User: My target is an EthD domain-containing protein: MSTLSAIADVKQADSILIHQPGVLFVMNDVPKGMEEEFTRWYHEEHLVERLALPGFLRARRYRSVDGQPNYMVVYDCQTVEVLRSAPYRQRLADPSPWTKKIMPHFLNMERSACRETWSSGMGTGGAAIVAHCKPIHGREEDARRFIREEFGPRLMRNACNVRIALWETDPAVTNVANVERELRPAADMVADWVLFIESTDLGQVALALHSQVMEGEGARTGLLLGSWLRYQLIYENRASGTPCR
The starting design is a 93-residue minibinder: MKTKKEQIKEILLEILRAALEEGDEEKVLKIAKKLIKFTAEEIAEAFRELREELIRKGEYQPNIIEIKFNGVELTLYMGPQFANAVEIKPLKN

Co-folded model of the target and the binder:
């Protein structure tokens, strides 16, 4: 007997959905006196709460090597729509007492709900090299092609770089109002596009990325590239196969 | 002569082409119904092998494919960043 036949009485229609993965991209600082409690809050409560939500798959926390924002969190989600789903919105509408204590102290907050529109490579690295970037208006496909066919492959020739992804922000999902947002003292910054590189060597990658940035390439490529930021992975956890209890 | 695994891989490749190259959702669902005669475990094993082949060749796309049919939800994770290649769950009410 097939396990596929066990639930014949359920009301449902056959369907298929093909989507790009969702990514919630977050950066922030906190006051120095709060870093220990901020870390405990993330590890003991906040990431556990997020990973228990339907469609959250993995969370990674990073610490900056170079400056600010000092912290980055990347959530892998099934789709960007997870980040405006009823369960997610409901969680954000009812923050815990600890979240109400911590979030008013967030500084330099950046939060972007993104689609992963392209990626290459098959490794996992402990270093993350991140750039904000932006397509020239009306040249979005040129910029995507440049990344996919020229820039990404060029960066990946350095053997230390083991994976690269392009994240494109979905403004409609990002801008959905919520109670957690209201706890933070300033408006969140929002990315346009993000290039995210996983690497095994922060020093070597930085040199290679710097040498490949060329002034004036925006007109040819359709892409405006910001500065590279370097982060070290400090925490990873994944959603369990078991539903949240 | 084709094994069950080879048959399933061919069906999955047809699904991927219809979904990712043609954007034809009605066609995808029609092809996916060919999977009804195989167990979830047979489908998962075939997909894991196909996925590894595509990743090794550099021919993957990062998409996630959700297929709901016959009371089951099957989720296929194409990209190597995902720890689980496939999830199989009964559908909830």
């Amino acid at each position: 007997m097939s396990t596929l036949s066990a639930i014949a009485d359920v009301k449902q229609a056959d369907s298929i959905l093909i989507h790009q993965p969702g990514v919630l991209f977050v950066m922030n600082d906190v006051p120095k006196g709060m870093e220990e409690e901020f870390t405990r809050w993330y590890h003991e409560e906040h990431l556990v709460e997020r990973l228990a939500l339907p469609g959250f798959l993995r969370a990674r926390r990073y610490r900056s090597v170079d400056g600010q924002p000092n912290y980055m969190v990347v959530y892998d989600c099934q789709t960007v729509e997870v980040l405006r789903s009823a369960p997610y919105r409901q969680r954000l509408a009812d923050p815990s007492p600890w979240t109400k204590k911590i979030m008013p102290h967030f500084l330099n907050m950046e939060r972007s709900a993104c689609r992963e529109t392209w990626s290459s490579g098959m490794g996992t690295g402990g270093a993350a090299i991140v750039a904000h970037c932006k397509p020239i208006h009306g040249r979005e496909e040129d910029a995507r092609r440049f990344i996919r066919e020229e820039f990404g492959p060029r960066l990946m020739r350095n053997a230390c770089n083991v994976r690269i992804a392009l994240w494109e922000t979905d403004p409609a999902v990002t801008n959905v109002a919520n109670v957690e947002r209201e706890l933070r003292p300033a408006a969140d910054m929002v990315a346009d596009w993000v290039l995210f590189i996983e690497s095994t060597d922060l020093g070597q990658v930085a040199l290679a990325l710097h040498s490949q940035v060329m002034e004036g390439e925006g007109a040819r490529t359709g892409l405006l590239l910001g500065s590279w930021l370097r982060y070290q992975l400090i925490y990873e956890n994944r959603a369990s196969g078991t539903p949240c209890r | 002569m084709k094994t069950k695994k080879e048959q399933i891989k061919e069906i999955l490749l047809e699904i991927l082409r219809a979904a990712l190259e043609e954007g034809d959702e009605e066609k995808v669902l029609k092809i996916a119904k060919k999977l009804i005669k195989f167990t979830a475990e047979e489908i998962a094993e075939a997909f894991r092998e196909l996925r590894e082949e595509l990743i090794r060749k550099g021919e993957y796309q990062p998409n996630i494919i959700e297929i709901k049919f016959n009371g089951v939800e099957l989720t296929l994770y194409m990209g190597p960043q995902f720890a689980n290649a496939v999830e199989i769950k009964p559908l909830k009410n």
How does it sit on the target?

Reply: Every structure and binding effect here comes from computation, not experiment. The binder's first strand pairs with a target strand: binder I64, E66 and K68 make backbone hydrogen bonds with target H19, L17 and S15. Binder I15, V28, I65 and I67 gather around target I16. Nearby, binder P62 rests against target P21 and W118, and binder Q81 hydrogen-bonds to target E116 and R163.

User: Could the replacement E66D weaken the interaction?

Reply: Yes, it likely weakens it. Binder E66 lies against target H19 and hydrogen-bonds to target Q78. Aspartate keeps the backbone bond to target L17 but loses both other contacts, probably because it is one carbon shorter. Binder I64 also stops packing against H19. The starting design remains the running best.

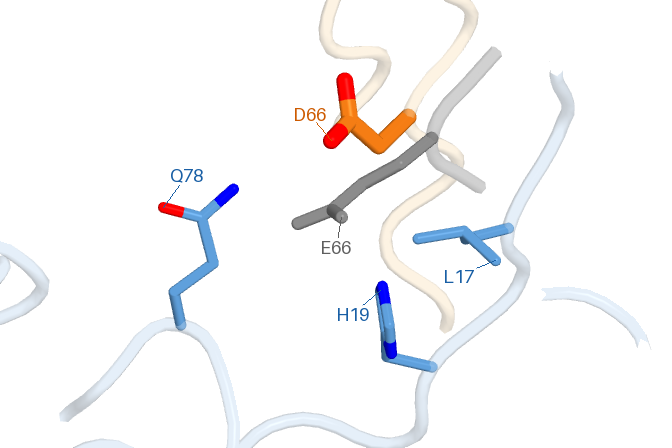
Binder E66D beside target L17, H19 and Q78, with the old side chain gray, the new one orange and target residues blue. These views use one predicted model apiece and draw its polar contacts as dashes; the text counts only contacts that most of the models share.

User: Comment on whether E25L with I43W favours or disfavours binding.

Reply: The pair is predicted to disfavour it strongly and is dropped. Neither helical position touches the target steadily beforehand, and the variant cannot be placed reliably, so contacts do not explain the loss. The added hydrophobic bulk may disturb the binder's own helices.

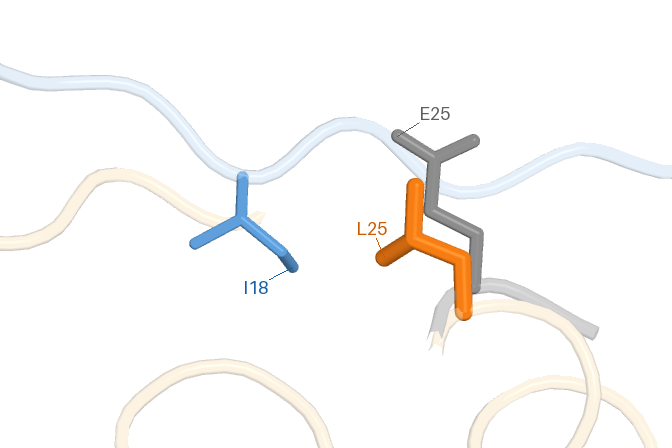
E25L near target I18, with the variant laid onto the earlier pose.

User: Is the F69H variant a stronger binder?

Reply: No, it is predicted to be weaker, so F69 stays. At the end of the binder's first strand, this ring leans on target D14. With histidine the binding position becomes uncertain, which suggests that a smaller, more polar ring supports this end less well.

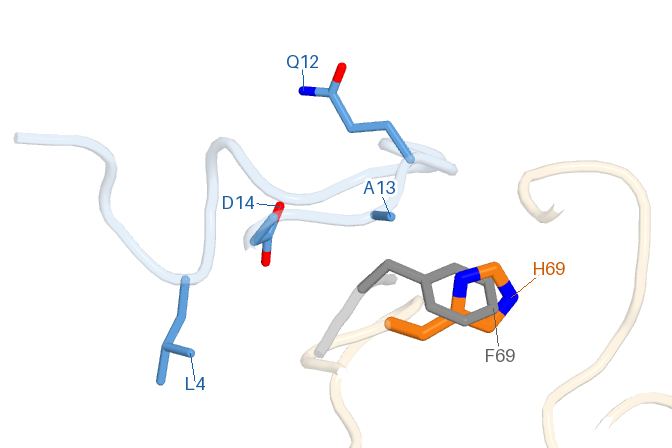
F69H near target L4, Q12, A13 and D14.

User: Do N63A and N93V together make a better or a worse binder?

Reply: A better one, by prediction, and it becomes the running best. In the first strand, binder N63 packs against target I18, whereas alanine only grazes I18, H19 and P21. Binder position 93 has no lasting contact either way. Binder L20 now meets target I18, and binder G58 gains a backbone hydrogen bond to target S120. Binder E66 loses its bond to target Q78, and binder Q81 lets go of target R163. The smaller residue at 63 may let the binder settle differently, but this step does not separate the replacements.

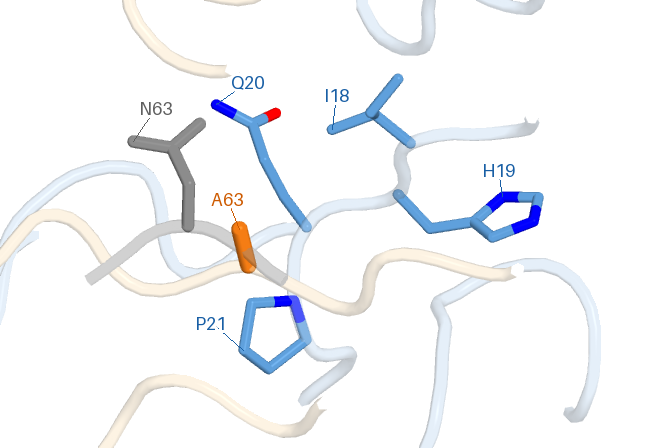
N63A beside target I18, H19, Q20 and P21.

User: Does A19M with P62T impair binding?

Reply: Yes, predicted binding is severely impaired, and neither is kept. In the running best, A19 in the binder's first helix touches target I18, while binder P62 nestles among target P21, E116, T117 and W118. No dependable arrangement emerges for the variant. Methionine may crowd a tight spot, or threonine may loosen a loop that proline holds rigid.

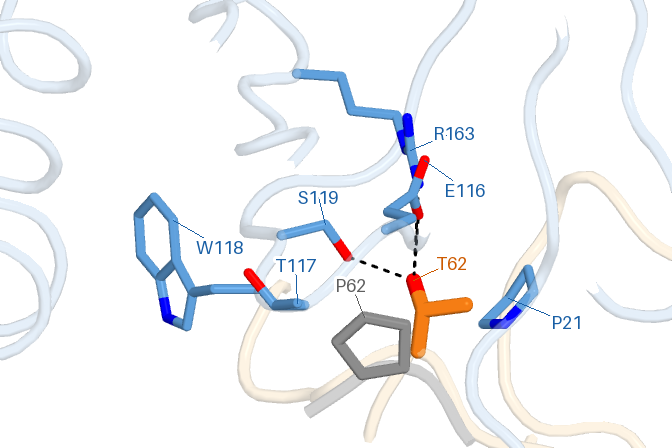
P62T among target P21, E116, T117 and W118.

User: Suppose E66S and Q81G are introduced. What happens to binding?

Reply: It probably weakens greatly, so the running best stands. Binder E66 pairs with target L17 and lies against H19, and binder Q81 hydrogen-bonds from its loop to target E116. The variant's placement is unresolved. Serine has less reach and glycine no side chain, so either could remove support.

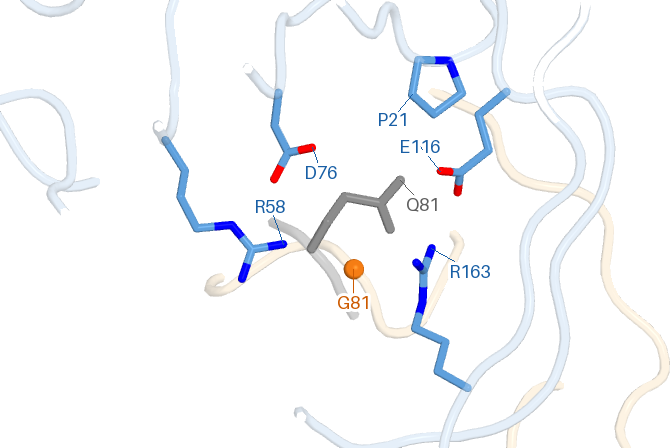
Q81G near target P21, D76, E116 and R163.

User: Could I36D with V93N weaken the interaction?

Reply: Unlikely; the pair should strengthen it, and both carry forward. Binder position 36, in the second helix, becomes charged, and position 93 regains its original asparagine. Neither holds a steady target contact before or after, so the contacts leave this gain unexplained.

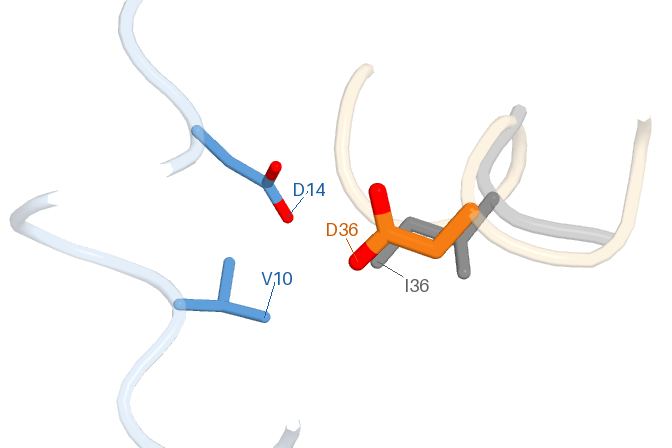
I36D near target V10 and D14.

User: Does I55R with E87K favour or disfavour binding?

Reply: It is predicted to disfavour binding, and both are set aside. Binder position 55, in the third helix, meets target M122 as either residue. Binder E87, in the third strand, brushes target P243, while lysine finds no regular partner. Binder Y60 gains packing against target S120 and M122, and binder P80 against target R163, so the contacts offer no clear cause. Isoleucine may simply suit the nonpolar methionine better than charged arginine does.

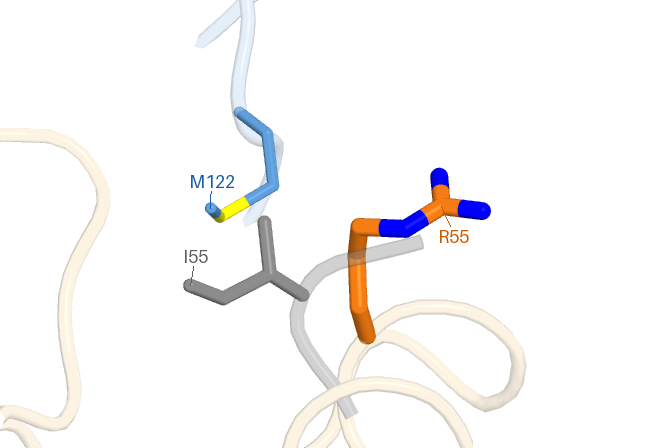
I55R beside target M122.

User: Is the variant with D36P and Q81G a stronger binder?

Reply: No, it is expected to be far weaker and is discarded. Binder D36 has no stable target contact, binder Q81 bonds to target E116, and the variant yields no trustworthy pose. Proline may disrupt the second helix. Q81G appears in another large loss, which hints that the E116 bond matters, though both steps include a second replacement.

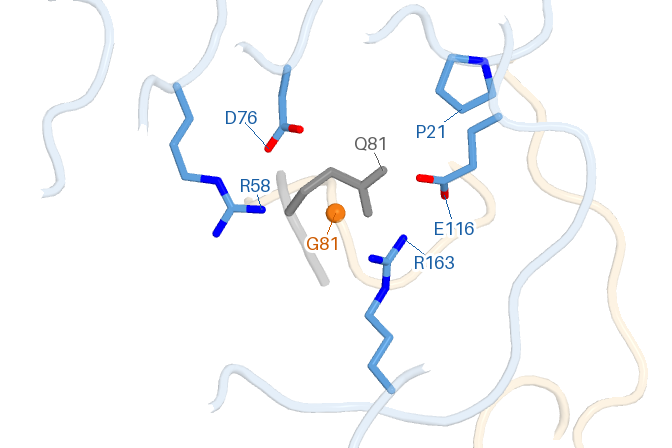
Q81G with target P21, R58, D76, E116 and R163.

User: Assess whether P62Y with F69M makes a better or a worse binder.

Reply: A much worse one in the predictions, so the running best is unchanged. Binder P62 fits against target P21, E116 and W118, and binder F69 at this stage shares a backbone hydrogen bond with target A13. Where the variant sits is unclear. Tyrosine, like threonine, lacks proline's constraint, and methionine, like histidine, may be a poor substitute for a phenyl ring.

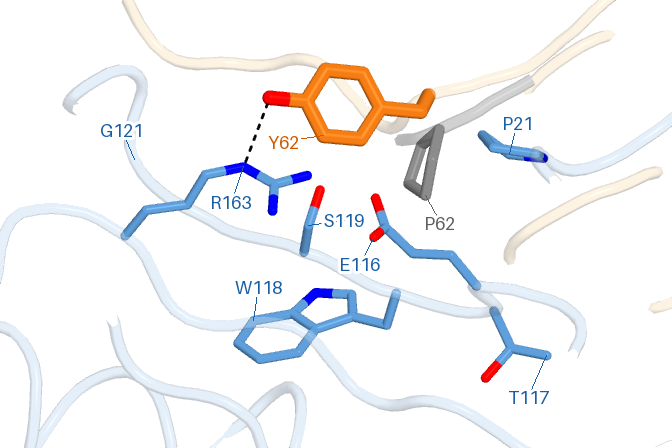
P62Y among target P21, E116, T117 and W118.

User: Does I64T impair binding?

Reply: Yes, modelled binding is badly impaired, and I64 stays. This binder residue pairs with the backbone of target H19 and presses against target Q78. With threonine, no convincing complex is found. Both residues are beta-branched and suit strands, so the likely cost is the loss of hydrophobic bulk.

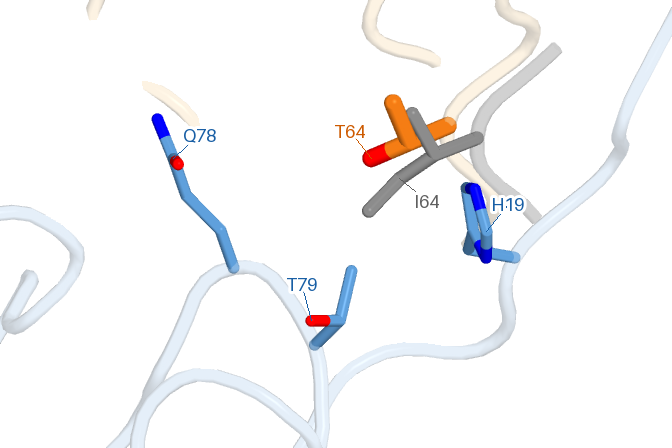
I64T beside target H19, Q78 and T79.

User: Suppose N70G is introduced. What happens to binding?

Reply: It likely improves, making this the running best. Binder N70, in a loop, only skims target D14, whereas glycine makes a backbone hydrogen bond to it, perhaps because it turns more freely. The pose shifts: binder E25 meets target I16, binder L29 meets target D14, and binder F38 pairs with the backbone of target L4. In exchange, binder I15 and A32 leave target I16, and binder A19 leaves target I18.

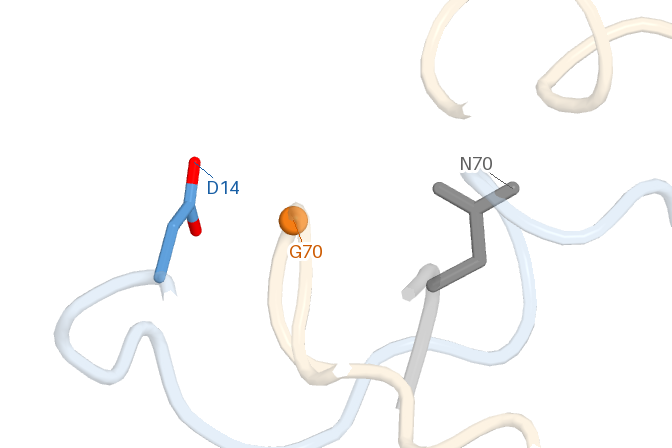
N70G beside target D14, with the old binder laid onto the new pose.

User: Could T39I weaken the interaction?

Reply: Yes, it likely weakens it a great deal, so T39 is retained. This binder loop residue rests on target M1 and S2, and isoleucine holds neither. The binder moves, and its E25, V28 and L29 lose their contacts at target I16 and D14. New contacts from binder G58, I67 and K68 apparently do not compensate. A small polar residue may fit the target's N-terminus better.

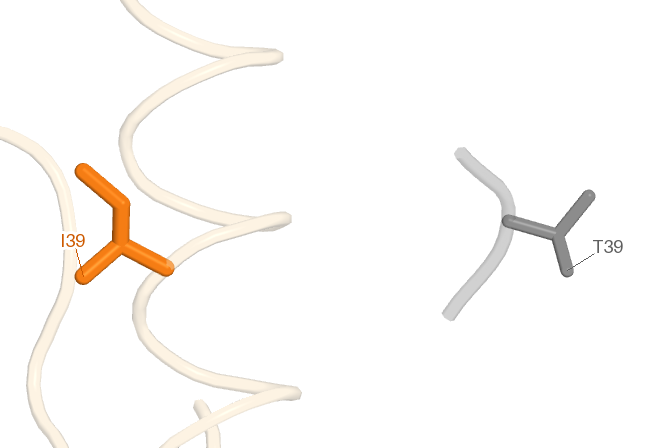
T39I with the old binder laid onto the new pose and no target residue close enough to draw.

User: Comment on whether E66S with K68F favours or disfavours binding.

Reply: The pair heavily disfavours computed binding and is not kept. Binder S66 retains the backbone bond to target L17 but loses H19. Binder F68 keeps the bond to target S15, adds one to D14, and packs against S15 and L17. The pose shifts, restoring the earlier contacts of binder I15, A19 and A32 while undoing those of E25, L29 and F38. Every shortening of E66 accompanies a loss, although F68 could contribute here.

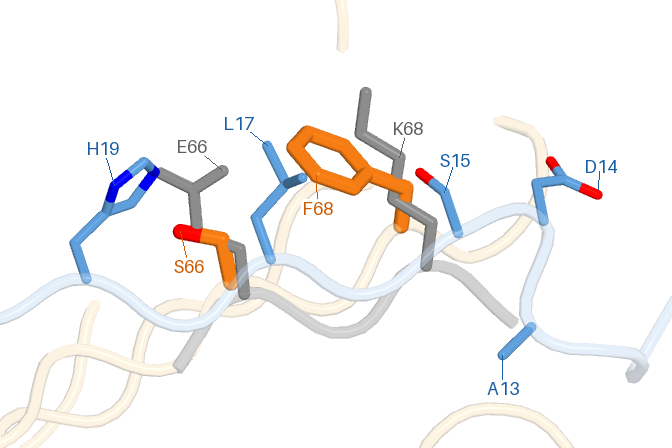
K68F and E66S along target D14, S15, L17 and H19.

User: Is the variant with I31L and Y60R a stronger binder?

Reply: Yes, it is predicted to be stronger and becomes the running best. Binder position 31, in the second helix, has no persistent target contact either way. In its loop, binder Y60 lightly touches target S119, G121 and R163, while arginine has no steady partner. Elsewhere, backbone hydrogen bonds form from binder D36, I55 and R56 to target L4, G121 and S120, respectively. Binder V72 leaves target L4, and binder Q81 leaves target P21. The benefit seems indirect and cannot be assigned to either replacement.

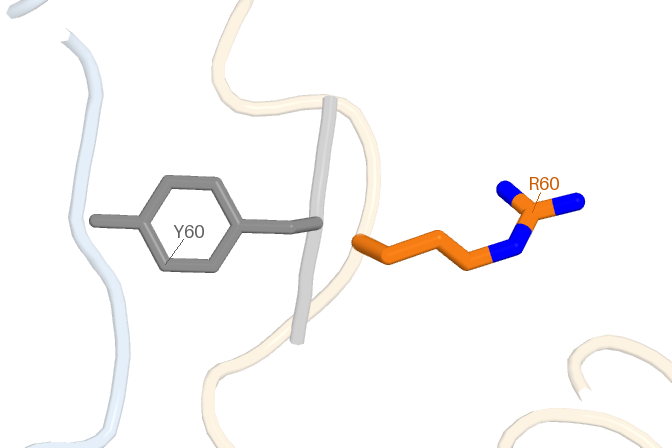
Y60R with the old binder laid onto the new pose and no target residue near enough to show.

User: Which design is best overall?

Reply: The one carrying I31L, I36D, Y60R, N63A and N70G, which is predicted to bind far better than the start: MKTKKEQIKEILLEILRAALEEGDEEKVLKLAKKLDKFTAEEIAEAFRELREELIRKGERQPAIIEIKFGGVELTLYMGPQFANAVEIKPLKN

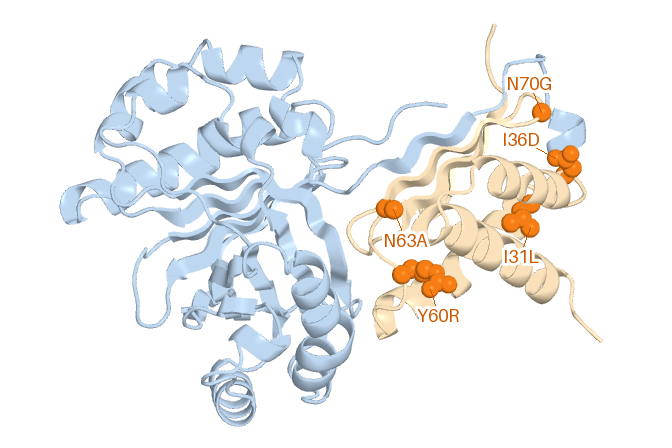
The final complex, with the target pale blue, the binder pale orange and side chains that differ from the start as orange spheres.

User: What does this target want from a binder?

Reply: The predictions favour a strand pairing with target S15, L17 and H19, with hydrophobic isoleucine at binder 64, glutamate's reach at 66, phenylalanine at 69 and glycine at 70 beside target D14. Helical binder residues L20, E25, V28 and L29 cover target I16 and I18, while binder T39 and the backbones of D36 and F38 hold the target's N-terminal segment.

Paired replacements suggest, less firmly, a small residue at binder 63, rigid P62 against target P21 and W118, hydrogen-bonding Q81 toward target E116, and nonpolar I55 at target M122. The predictions argue against shortening binder E66, making I64 or F69 more polar, or putting isoleucine at 39, and more tentatively against replacing P62 or stripping Q81 of its side chain.